Designing a nanobody against a ribulose-5-phosphate 4-epimerase/fuculose-1-phosphate aldolase

The target, from Actinomycetes, has this sequence: MSPTGEQRSREELANAARSLFSRGLTHGSTGNVSVRSGEQILVTPTGVSLGRVEPDALSVIDAAGRHIDGPAPTKEAFLHAAVLRARPDANAVVHTHSTYSAAVSDLEARYPAVAVTR

The starting nanobody, numbered sequentially along its chain, is: QVQLQESGGGLVQAGGSLRLSCAASGNLLRILLVGWYRQAPGKERELVASIETDDFTDYADSVKGRFTISRDNAKNTVYLQMNSLKPEDTAVYYCAAFVLRKRKSRIIVSDLKLYWGQGTQVTVSS

Predicted complex (target, then binder):
Amino acid sequence: MSPTGEQRSREELANAARSLFSRGLTHGSTGNVSVRSGEQILVTPTGVSLGRVEPDALSVIDAAGRHIDGPAPTKEAFLHAAVLRARPDANAVVHTHSTYSAAVSDLEARYPAVAVTR
Amino acid sequence: QVQLQESGGGLVQAGGSLRLSCAASGNLLRILLVGWYRQAPGKERELVASIETDDFTDYADSVKGRFTISRDNAKNTVYLQMNSLKPEDTAVYYCAAFVLRKRKSRIIVSDLKLYWGQGTQVTVSS
């Protein structure tokens, strides 16, 4: 992935994360989001509220879920890697502990690298 | 719905072994992976080991080399073989099944349905 493409993915992931938080779809540090970046995966870090995620403070994991770069990833990084391996046509994973599915389709339209479907 | 039943917990001396079982029943379609978690008093529940449908396995650093996760598809049962047990391994152990909806999408909304067993106590005495 080009440096511009990676930066766009980082910004869209961070914006999607903040949007989920501002809409009340997560609380505290309980939700996590990831997006493919070339052969790697960008994922939200552990202990950071989705409302505070920054593009240059994202974690990088490989396809096996191993931490490669950036801050320590969410403790659920293994799930994100497993989902993306199981669904080769998927580009991103949004994992929340809520069923606020109705608000999620707006994210798909606004953030094409991170878009979420129901 | 997926129902999970843990068994095999108990009291064991440090250095000993136990094998936990997680028997799955109900609608088993689309289980993505099964994980073993543990929770000691006053601590957060933590993932210990996981096994995916293609037998990809992963372990927490604290148990690598001592614990082995495995599966018997004929019995729909996932096992956690725990060797060289330490008092720090004392916890309630839970199995969890992560079920992923079947749909093609550029984005996976986490409709990860997480099904928990009721837990089994493991106590390691020194």

Every structure and effect below is a computer prediction, with no laboratory measurement behind it.

1. What does L33I+R106I+I108V do to the starting nanobody, our first reference? Binder L33 in CDR1 rests against target F78. In CDR3, R106 pairs its backbone with target N91 and A92, while I108 pairs with target A92 and V94 and touches V83, R87 and A90. Predicted affinity decreases sharply, and no reliable pose emerges. Even conservative swaps may spoil a close fit, though no single substitution can be blamed.

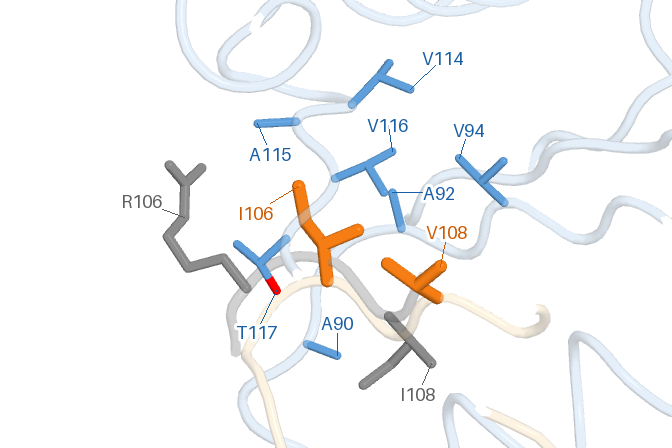
R106I and I108V overlaid on the earlier pose near target A90, A92 and V94, with old side chains gray, new ones orange and target residues blue. These views use one predicted model apiece and draw its polar contacts as dashes; the discussion ignores those that don't recur across predictions.

2. How does S50N+F98L+L112Y fare? Binder S50 in CDR2 grazes target F78, and in CDR3, F98 meets target L79 and L112 meets target H95. The candidate is predicted to bind far worse, and its placement is uncertain. Removing one ring and adding another may leave a gap in one spot and crowding in the other.

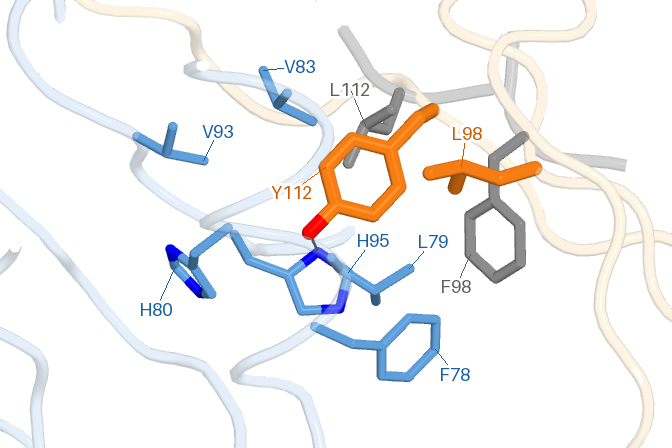
L112Y and F98L near target F78, L79 and H95.

3. Do the modest substitutions F56Y+R101K matter? Binder F56 in CDR2 lies against target A64 and R85, and the backbone of R101 in CDR3 hydrogen-bonds to target R87. The predicted effect is negative. Y56 trades its packing for a hydrogen bond to target R66, and K101 only brushes R87. The new polar contact apparently fails to repay these losses.

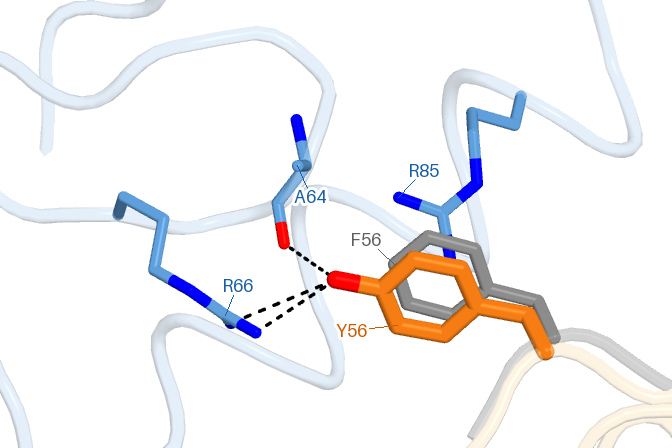
F56Y with target A64, R66 and R85.

4. What about R30V+F56I? Binder R30 in CDR1 has no lasting contact, whereas F56 covers target A64 and R85. This candidate is expected to be a weaker binder, with no dependable pose. A branched side chain may cover that surface less well than a flat ring, although R30V could also contribute.

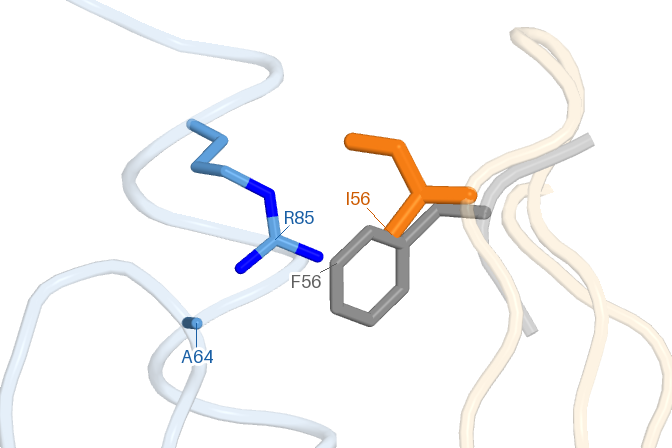
F56I with target A64 and R85.

5. How does R30Y+F56V+F98Y compare with the reference? It changes the uninvolved binder R30 and the two phenylalanines touching target A64, R85 and L79. The combination is computed to be strongly unfavorable, and its position on the target is unresolved. Plausibly, valine is too small at 56, or a hydroxyl at 98 suits the nonpolar L79 poorly.

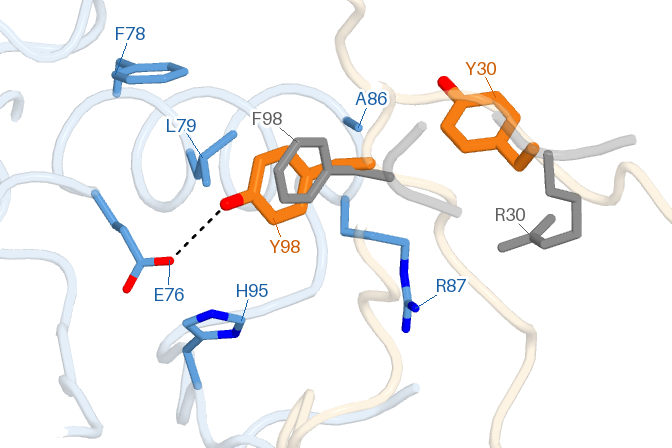
F98Y and R30Y with target F78, L79, A86 and R87.

6. What follows from L32Q+L100Y+I107T? Binder L32 in CDR1 sits on target A82 and V83, L100 in CDR3 on target V83 and R87, and nearby I107 on target A92, V114 and A115. Predicted affinity decreases steeply, leaving no trustworthy pose. All three substitutions bring polar groups to largely hydrophobic contacts, where shedding water is probably costly.

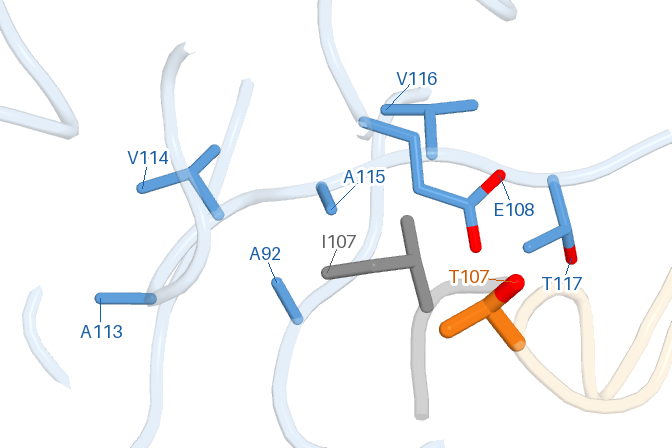
I107T overlaid on the earlier pose near target A92, V114 and A115.

7. Does L33F+F56I+F98Y suit the target? The original binder residues touch target F78, the A64 and R85 pair, and L79, respectively. The predicted effect is strongly negative, and the binding geometry remains unclear. These side chains stay mostly hydrophobic, so shape may matter as well as greasiness.

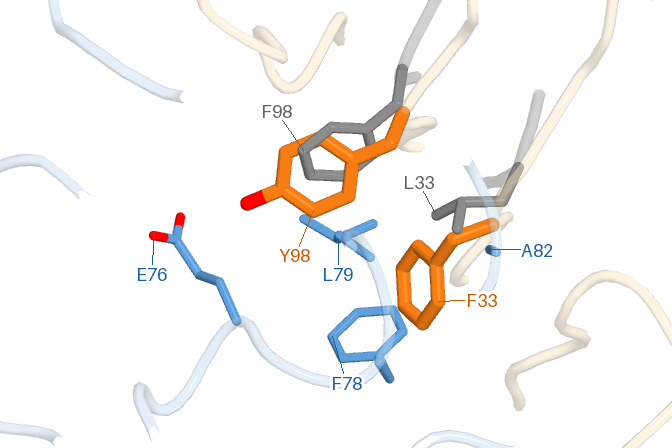
F98Y and L33F near target F78, L79 and A82.

8. What happens with R103Q+K104P+R106I in CDR3? Binder R103 hydrogen-bonds through its backbone to target R87, K104 skims target D89, and R106 pairs with the backbone of target N91 and A92. The candidate is predicted to bind worse and yields no convincing pose. Backbone bonds need no particular side chain, but proline could reshape the loop, and losing three positive charges may also count.

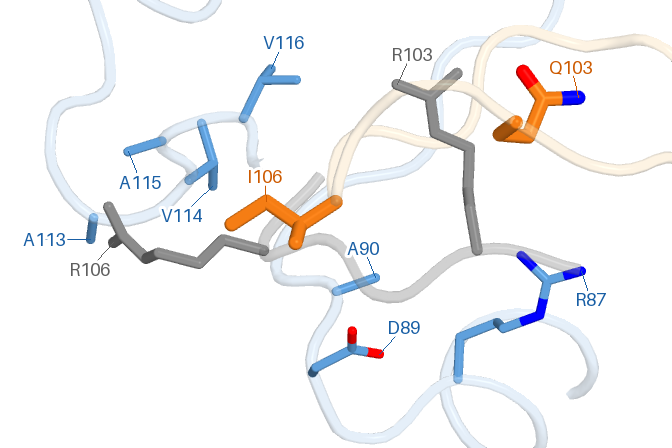
R106I and R103Q near target R87, D89 and A90.

9. What is the effect of E52S+S105Y? Binder E52 in CDR2 touches target A82 and forms a salt bridge with R85, while S105 in CDR3 grazes target A90. Predicted affinity increases, and this candidate becomes the reference. In a shifted pose, S52 hydrogen-bonds to target R85 and binder D54 takes over the salt bridge. Binder D58 gains contact with target F78, and L112 with target L79. Lost are binder E44's salt bridge to target K75, I107's contact with target A115 and I108's with target R87. Since Y105 still only grazes A90, a better arrangement around R85 is a plausible cause, but neither substitution is tested alone.

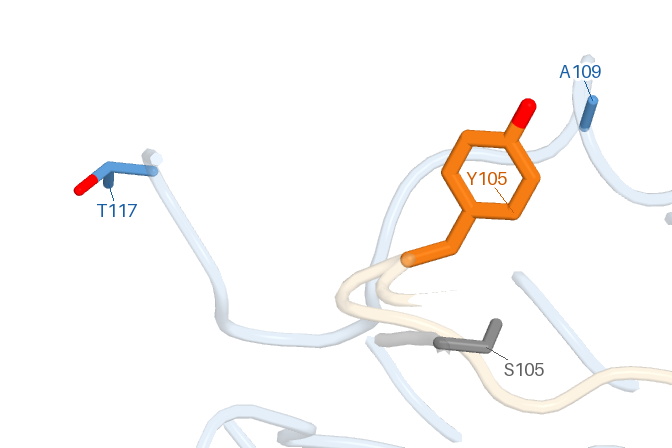
S105Y with target A109 and T117.

10. How does the new reference respond to L32A+D54Q+D111N? Binder L32 touches target A82 and V83, D54 pairs with target R85, and D111 in CDR3 has no stable partner. A much weaker binder is expected, with no credible pose. Alanine offers less nonpolar surface and glutamine cannot form a salt bridge, so either loss could be responsible.

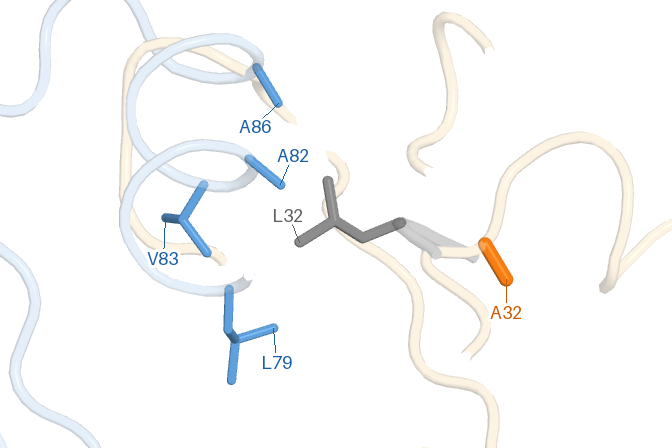
L32A overlaid on the earlier pose near target A82 and V83.

11. Where does Y105G+I108L+S110N lead? Binder Y105 skims target A90, I108 touches target V83, A90 and V93, and both I108 and S110 pair with the target's backbone. The candidate is predicted to bind better and becomes the reference. The pose shifts but the pairing survives, with L108 against target R87 and A90, and G105 brushing D89 and A90. N110 rests on target T96 and hydrogen-bonds to it and to the backbones of T96 and S98. Binder R106 gains target A115 and T117, and I107 gains target L107. Asparagine's longer reach and its amide, which both donates and accepts hydrogen bonds, may explain the gain, though the three substitutions share the credit.

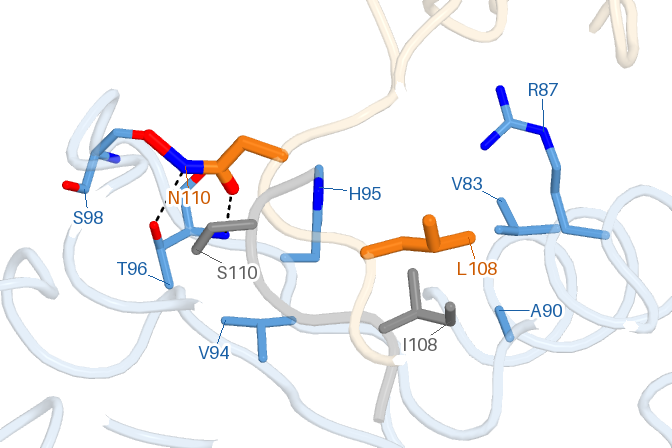
I108L and S110N with target R87, A90, V94, T96 and S98.

12. What comes of L32S+L108F? Binder L32 covers target A82 and V83, and L108 lies against target R87 and A90 while pairing with A92 and V94. The pair is computed to be highly unfavorable, and the nanobody finds no well-defined position. Serine probably leaves the hydrophobic patch uncovered, and phenylalanine may be too bulky beside the paired backbones.

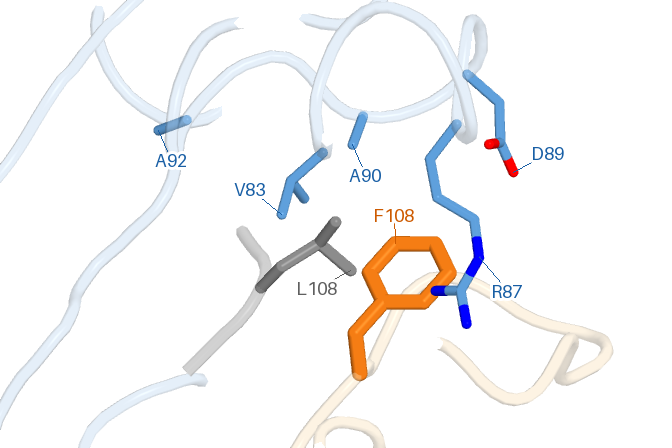
L108F overlaid on the earlier pose near target V83, R87 and A90.

13. How does F56Q+L100K play out? Binder F56 lies on target A64 and R85, and L100 on target V83 and R87. Predicted affinity decreases greatly. As the pose moves, Q56 touches target F78 instead, and K100 keeps only R87. Binder L47 loses target F78, T57 its backbone bond to target R66, and R106 its contact with target A115. Lost hydrophobic cover is a likely cause, perhaps compounded by lysine's positive charge beside an arginine.

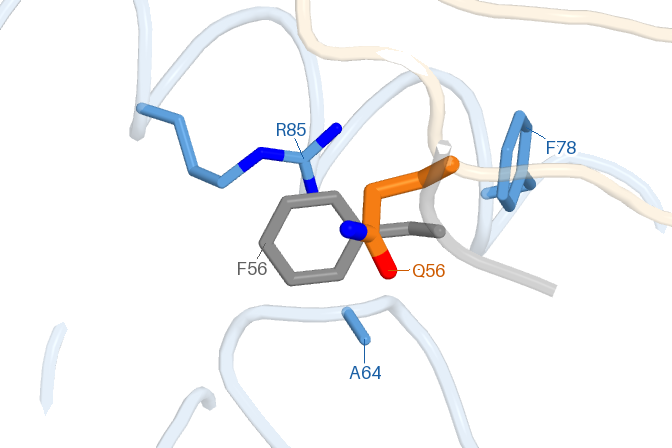
F56Q with target A64, F78 and R85.

14. What does D54P+L100F+D111E bring? Binder D54 forms the salt bridge to target R85, L100 touches target V83 and R87, and D111 has no regular contact. The predicted effect is large and negative. In the altered pose, P54 has no partner, F100 meets target A86 and R87, and E111 brushes target A115. Binder L112 gains target V116, but R101's bond to target R87 and R106's pairing with target N91 and A92 vanish. The missing charge may loosen CDR2, while the larger ring may displace CDR3.

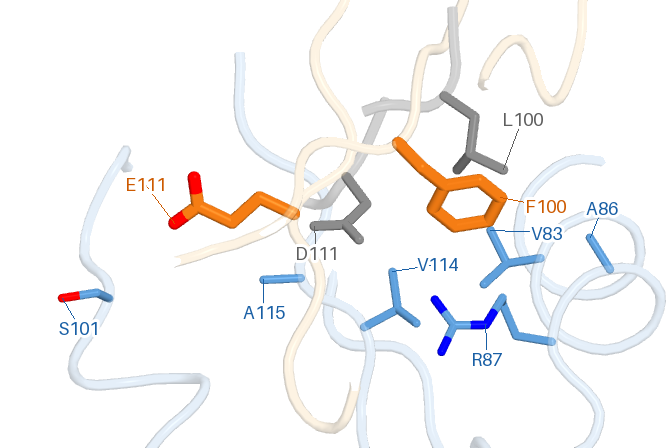
L100F and D111E with target V83, A86, R87 and A115.

15. What is the result of R103P+L108G+D111Y? Binder R103 bonds through its backbone to target R87, L108 touches target R87 and A90 and pairs with A92 and V94, and D111 is unengaged. The candidate is expected to be a weaker binder. The pose changes: P103 loses contact, G108 merely skims target P112 and A113, and Y111 skims target V114 and A115. Binder N110 gains a hydrogen bond to target R87, but L100 loses target V83, and the bonds from R101 to target R87 and R106 to target N91 disappear. Proline lacks a backbone NH and glycine is very flexible, so both could unsettle the loop.

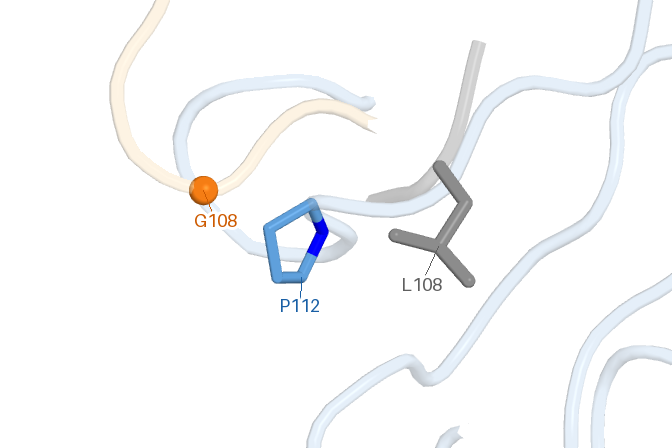
L108G near target P112, with the old binder overlaid on the new pose.

The best design is candidate 11, which carries E52S+S105G+I108L+S110N relative to the start. It is predicted to bind far better than the starting nanobody, with moderate confidence in the modelled interface. Its sequence is: QVQLQESGGGLVQAGGSLRLSCAASGNLLRILLVGWYRQAPGKERELVASISTDDFTDYADSVKGRFTISRDNAKNTVYLQMNSLKPEDTAVYYCAAFVLRKRKGRILVNDLKLYWGQGTQVTVSS

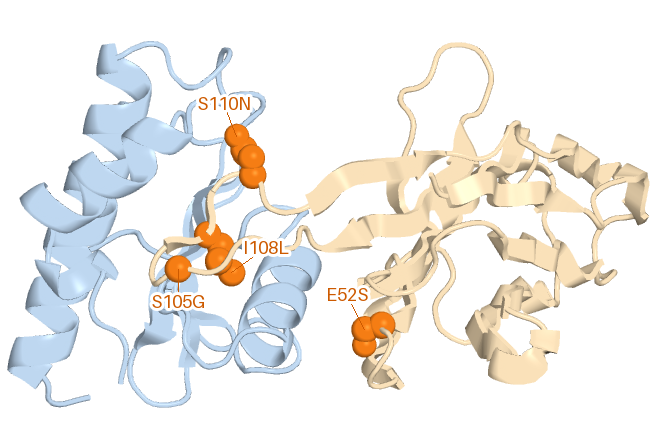
The final complex, with the target pale blue, the binder pale orange and the side chains that differ from the start as orange spheres.

What does this target want? The predictions favor a CDR3 whose residues 106, 108 and 110 pair with the target's backbone at N91, A92 and V94, with backbone bonds from 101 and 103 to target R87. They favor leucine at binder 108, asparagine at 110 to reach target T96 and S98, and hydrophobic I107 and V109 against target V114 and V104, respectively. The target's helical patch of F78, L79, A82 and V83 is best matched by nonpolar binder residues: leucines at 32, 33, 47, 100 and 112, and phenylalanine at 98. Around target R85, the preferred set is a small hydrogen-bonding S52, an acidic D54 and the ring of F56.

The predictions discourage polar or smaller residues at binder 32, replacing F56, F98 or L100, removing the charge at 54, a ring or glycine at 108, and proline at 103 or 104. Every candidate combines substitutions, so these preferences are inferences from groups of changes.